Engineer: The target is the bacterial transcriptional regulator MraZ: MFRGANAVSLDAKGRLAMPSRHRDELSSRCGGQLVVTVDALDPCLCIYPLPEWERIETTLCALPSLHEETRRLKRLLIGNAVDLELDGSGRLLIPPRLREYVGLDKHVMLVGQLNKFQLWDEQAWNAMEQADREAVKKPGGMPAELLDLTL

The starting minibinder is: SILQALVATLRRLLREARAEGSSRGDEKLVQLFAPAFAASDNPPSLDDGEAVLDQLEREVEAIEAASDDSESARARRKYLRIRLQFLKNQLQ

Modelled complex:
Amino acid sequence: MFRGANAVSLDAKGRLAMPSRHRDELSSRCGGQLVVTVDALDPCLCIYPLPEWERIETTLCALPSLHEETRRLKRLLIGNAVDLELDGSGRLLIPPRLREYVGLDKHVMLVGQLNKFQLWDEQAWNAMEQADREAVKKPGGMPAELLDLTL
Amino acid sequence: SILQALVATLRRLLREARAEGSSRGDEKLVQLFAPAFAASDNPPSLDDGEAVLDQLEREVEAIEAASDDSESARARRKYLRIRLQFLKNQLQ
Repeated sequence: MFRGANAVSLDAKGRLAMPSRHRDELSSRCGGQLVVTVDALDPCLCIYPLPEWERIETTLCALPSLHEETRRLKRLLIGNAVDLELDGSGRLLIPPRLREYVGLDKHVMLVGQLNKFQLWDEQAWNAMEQADREAVKKPGGMPAELLDLTL
Repeated sequence: SILQALVATLRRLLREARAEGSSRGDEKLVQLFAPAFAASDNPPSLDDGEAVLDQLEREVEAIEAASDDSESARARRKYLRIRLQFLKNQLQ
């Protein structure tokens, strides 16, 4: 499972270096084979190990295709999906179209999200994290479903 | 400003969707704001899209009126630009 956030840089070609703690796990689990697509809600990319992406594809294919929401999700997630592979140096090439889609510049944030990663512009991630921190501080800032949690 | 131009573009696209009427206009709005409603039991409507855009416009007005050049303000403006461009891209 992938946890934590790492500030990384894209090089001039749009490659990022996968942090070594994740690189070994990705090599052993999926041979460095990944899929990148857009996130459904946030202005970021999602990067999945290939087996996890195949599970998601199976779930999407099982949904009734006559529903408009189902067709919309398939177009967004599958239609933007691109196969990636870690190179011999542990780097990924992020496609230019996807970098433009979510406003990625040189400085990015790779965020572990258990079964996947998110890839954000670093400044956008910092602004969103600050807003989240402030929202949790406000009275009634947590949904009722979460109030039973002991942290 | 770039943020105000993006809001104006999204507002124009909303007006064009409303002018097309009925189901075709609703389909464009669903595509524009689909990620905001992905987990909802209620289908999105034109009023839902307008409410999201109104909130974004208020955020743009507030950050630009503040005349704040701090690092956090620059990061917030960048986030809003990326967010607005993200919504625009989903229409295309």

Where do they meet?

Analyst: Binder helix 4 lies across the target's L41–P43 loop, Y101–G103 and D121–M128. Binder helix 2 touches target A40, L41 and R72. All structures and binding changes here are computed, not measured.

Engineer: What does P35I+R83N do? Binder P35 touches target A40 and L41, while R83 hydrogen-bonds to the L41 backbone and rests on P43.

Analyst: It is predicted to impair binding greatly, with no reliable pose. Asparagine may be too short to reach the loop, but either substitution could be responsible.

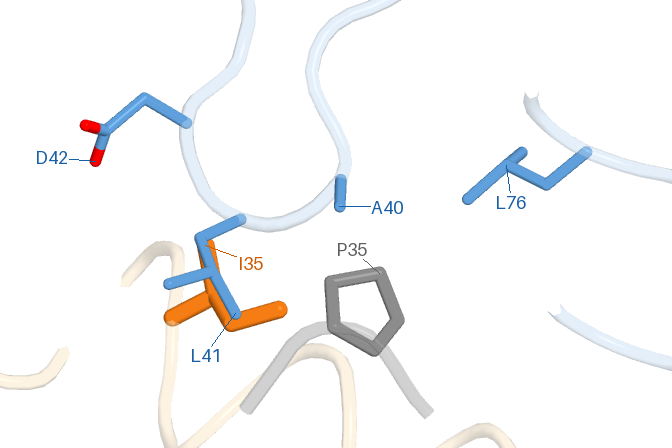
P35I overlaid on the earlier pose near target A40, L41, D42 and L76, with the old side chain gray, the new orange and the target blue. In every panel, a dashed line is a polar contact in that particular model; a bond that most other predictions lack is treated as absent in the text.

Engineer: And K78L+R83L+F86N? Besides R83, this changes binder K78, which salt-bridges target D121 and hydrogen-bonds to Q123, and F86, which sits against target D42, P43, Y101 and V102.

Analyst: This mutant is predicted to impair binding severely. Its placement is uncertain; losing two positive charges and an aromatic ring plausibly costs both polar contacts and packing.

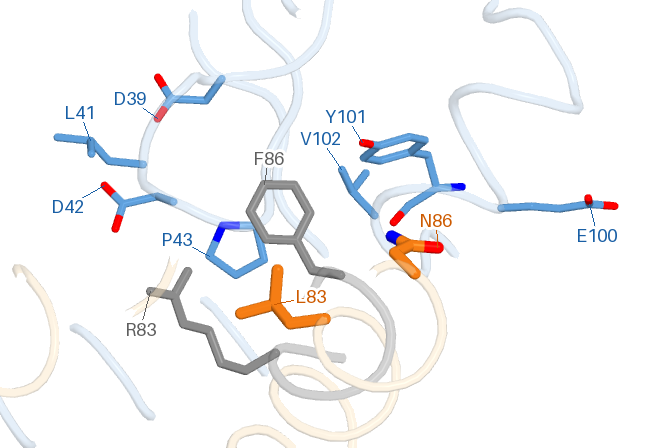
F86N and R83L overlaid on the earlier pose near target L41–P43, Y101 and V102.

Engineer: What if R83 stays, and those other two contacts change through K78Y+F86M?

Analyst: Binding is predicted to be much impaired, and no dependable arrangement emerges. Tyrosine cannot form the salt bridge, and flexible methionine may replace a flat ring poorly.

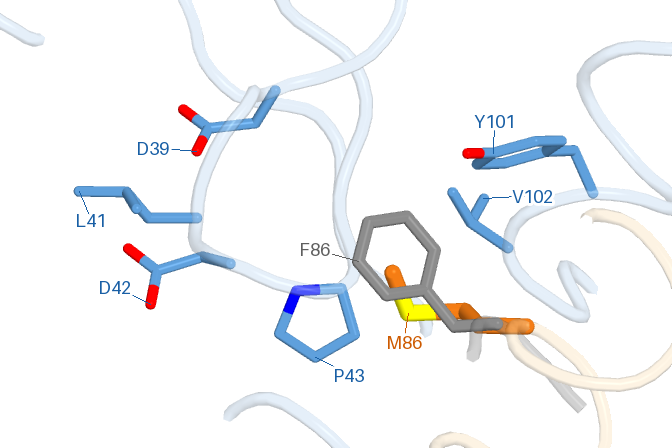
F86M beside target L41–P43, Y101 and V102.

Engineer: How about F33A+R83K? Binder F33 has no stable target contact, and R83 bonds to the loop backbone.

Analyst: The pair is predicted to improve binding and becomes the working design. K83 only grazes target P43, but the binder shifts: its L32 meets target L41, its R24 meets the like-charged R72, and its E27 leaves the acidic E68. That repositioning may explain the gain, though neither substitution is isolated.

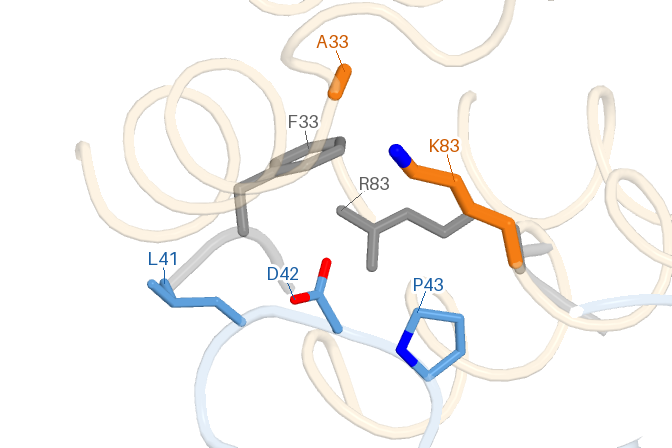
R83K and F33A with target L41, D42 and P43.

Engineer: What about A39L+I82M+N89R? Binder A39 brushes target K138, I82 nestles against P43, G103 and D121, and N89 hydrogen-bonds to the Y101 backbone.

Analyst: Together they are predicted to impair binding sharply. Without a trustworthy pose, I can only suggest that longer side chains fit poorly where helix 4 approaches the target backbone.

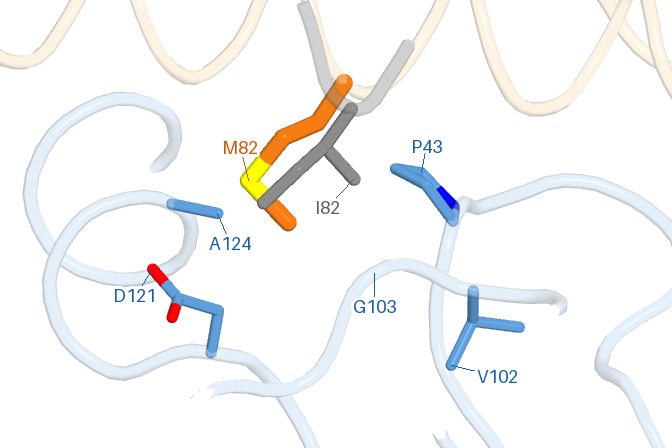
I82M among target P43, G103 and D121.

Engineer: A38D+I82Y changes that isoleucine too, plus binder A38, whose backbone hydrogen-bonds to target K138. What happens?

Analyst: The prediction is heavily impaired binding, with the placement unresolved. Tyrosine may be too bulky beside target P43 and G103, although the aspartate could contribute.

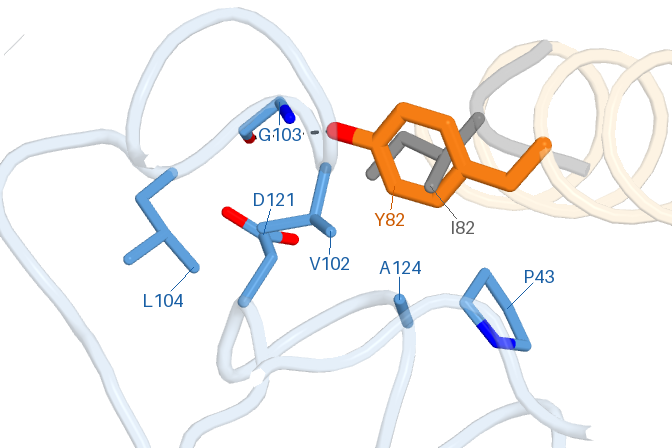
I82Y near target P43, G103 and D121.

Engineer: And K78Y+F86H? Binder K78 now salt-bridges both target D105 and D121, and F86 also touches L41.

Analyst: This is predicted to impair binding greatly, leaving no credible pose. It removes the charge between two aspartates and puts a more polar ring on a largely hydrophobic patch; either could hurt.

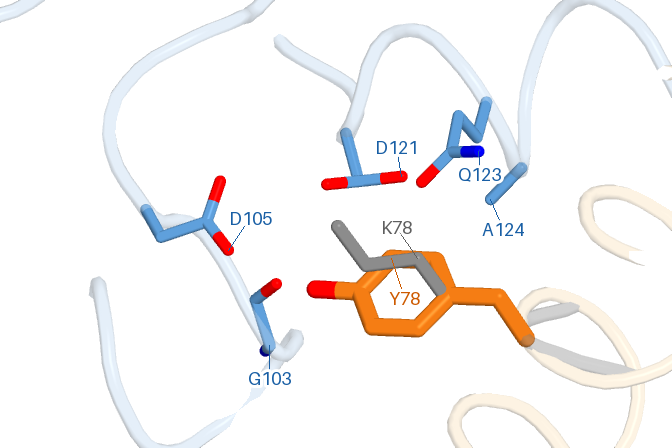
K78Y overlaid on the earlier pose near target D105, D121 and Q123.

Engineer: What of R24E+E27D? Binder R24 lies against target R72, which E27 only skims.

Analyst: Predicted binding is essentially unchanged, so the working design stays. E24 forms a salt bridge with target R72 but sits near target E68, so attraction and repulsion may cancel.

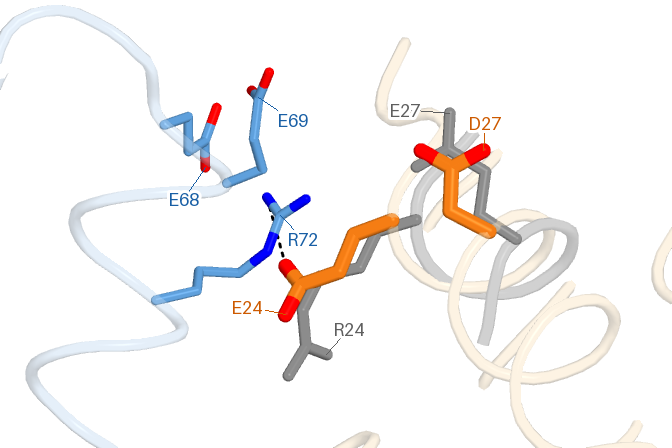
R24E and E27D with target E68, E69 and R72.

Engineer: How does A36W+I82H fare? Binder A36 scarcely reaches target A131, and I82 sits against P43, G103 and D121.

Analyst: It is predicted to impair binding severely, and its contacts cannot be assigned. This fits a preference for compact, branched, nonpolar isoleucine, but the large tryptophan is also suspect.

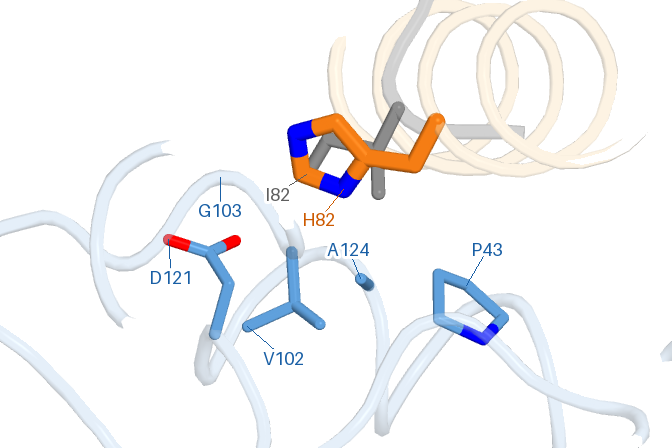
I82H beside target P43, G103 and D121.

Engineer: And L32A+Q90F? Binder L32 leans on target L41, and Q90 on L76.

Analyst: Strongly impaired binding is predicted, with no settled pose. Alanine probably gives up hydrophobic contact, while phenylalanine may crowd a spot that suits slender, polar glutamine.

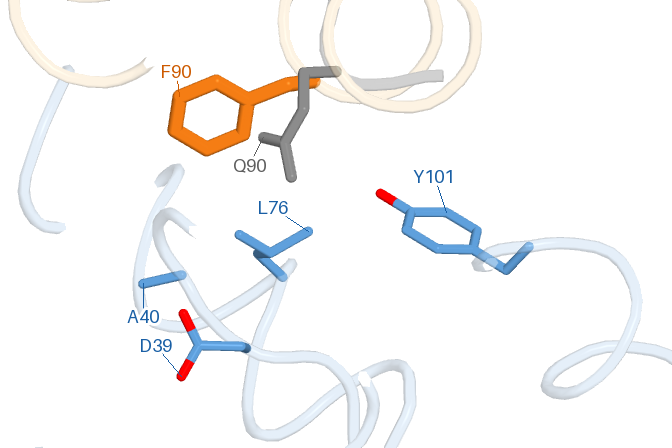
Q90F near target D39, A40, L76 and Y101.

Engineer: What about S40G+K78R? Binder S40 grazes target K138, while K78 engages D105, D121 and Q123.

Analyst: This mutant is predicted to impair binding. G40 has no lasting contact, and R78 keeps the D121 salt bridge but loses the D105 bridge and Q123 hydrogen bond. That suggests lysine's geometry matters alongside its charge, though glycine may also loosen helix 2.

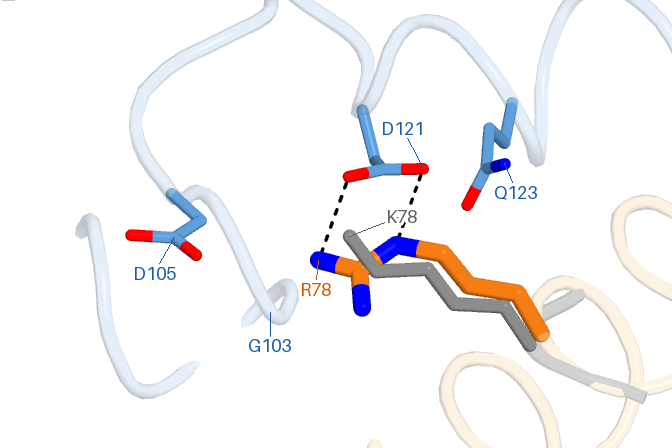
K78R with target D105, D121 and Q123.

Engineer: And E16Q+R76Q+K83R? Binder E16 makes no consistent contact, R76 just reaches target A127, and K83 brushes P43.

Analyst: These are predicted to improve binding, and the mutant becomes the working design. Q76 settles against target A127, while the restored R83 still only brushes P43 and Q16 remains unengaged. The closer packing may help, but the credit cannot be divided.

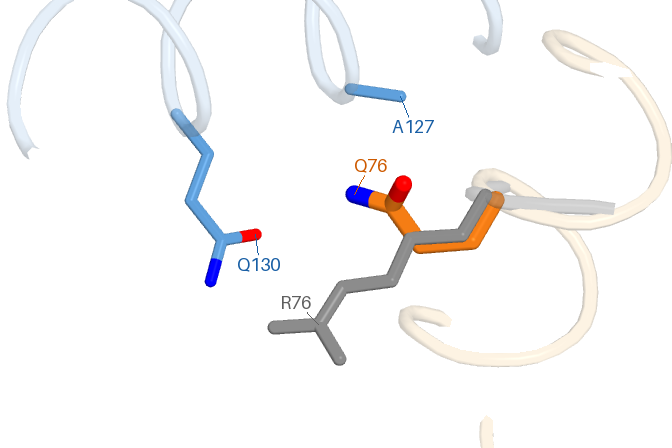
R76Q beside target A127 and Q130.

Engineer: What does E27W+D41W+Y79M do? Binder E27 now salt-bridges target R72, D41 skims K138, and Y79 covers A124, A127 and M128.

Analyst: It is predicted to impair binding greatly. Neither tryptophan makes substantial contact, the salt bridge disappears, and binder Q76 leaves target A127. M79 keeps tyrosine's partners and adds target P43, which apparently does not compensate.

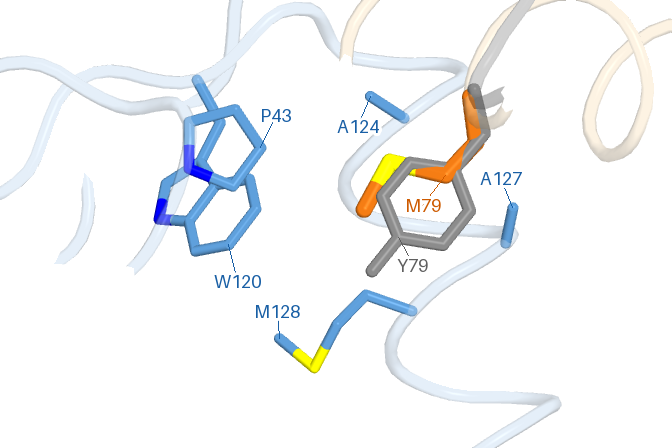
Y79M among target P43, A124, A127 and M128.

Engineer: And E27Q+Y79M+Q90M, changing the same E27 and Y79 contacts along with binder Q90 on target L76?

Analyst: Binding is predicted to be sharply impaired. Both methionines retain their predecessors' partners, but the R72 salt bridge goes, as do binder Q76's contact with A127 and F86's with V102. Both Y79M mutants also lose that bridge, so the missing ring is only one possible cause.

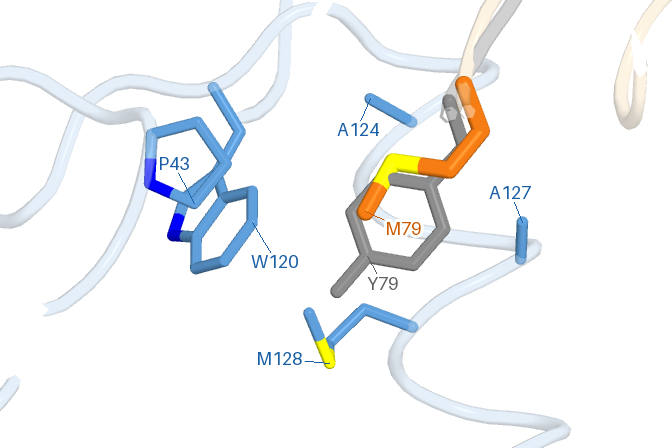
Y79M with target W120, A124, A127 and M128.

Engineer: What about V30Q+P35A? Neither binder residue steadily touches the target in the working design.

Analyst: The pair is predicted to improve binding and is carried forward. Neither new residue holds a contact, yet the pose shifts. Binder L6 meets target L41, and Q16 and R83 hydrogen-bond to the backbones of target A131 and L41, respectively, while binder R24 and E27 leave R72. Replacing proline may regularize helix 2, but local contacts do not explain the gain.

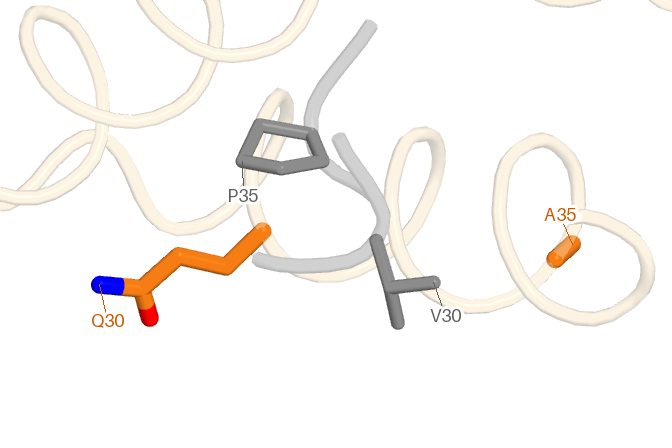
V30Q and P35A, with the old binder overlaid on the new pose.

Engineer: Which design comes out best overall?

Analyst: That one, predicted to improve binding greatly over the start. It carries E16Q+V30Q+F33A+P35A+R76Q, with R83 restored: SILQALVATLRRLLRQARAEGSSRGDEKLQQLAAAAFAASDNPPSLDDGEAVLDQLEREVEAIEAASDDSESARAQRKYLRIRLQFLKNQLQ

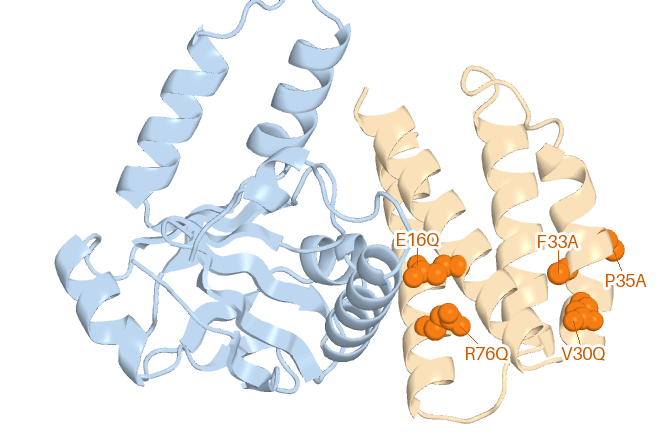
The final complex, with the target pale blue, the binder pale orange and side chains differing from the start as orange spheres.

Engineer: So what does MraZ want from a binder?

Analyst: The predictions favor an interface carried by helix 4. Lysine at 78 pairs with target D105 and D121, tyrosine at 79 covers A124, A127 and M128, isoleucine at 82 fits beside P43 and G103, and phenylalanine at 86 spans A40–P43, Y101 and V102. The binder's polar R83, N89 and Q90 hydrogen-bond to target backbone, with R83 also salt-bridging D42. From helix 1, nonpolar I2, L3 and L6 rest on target A40, R72 and L41.

They also favor changes outside that core, including alanines at 33 and 35, that accompany a repositioned binder. They argue against replacing K78, even with arginine, putting longer or aromatic side chains at 82, or swapping the rings at 79 and 86, although each warning rests on mutants with several substitutions.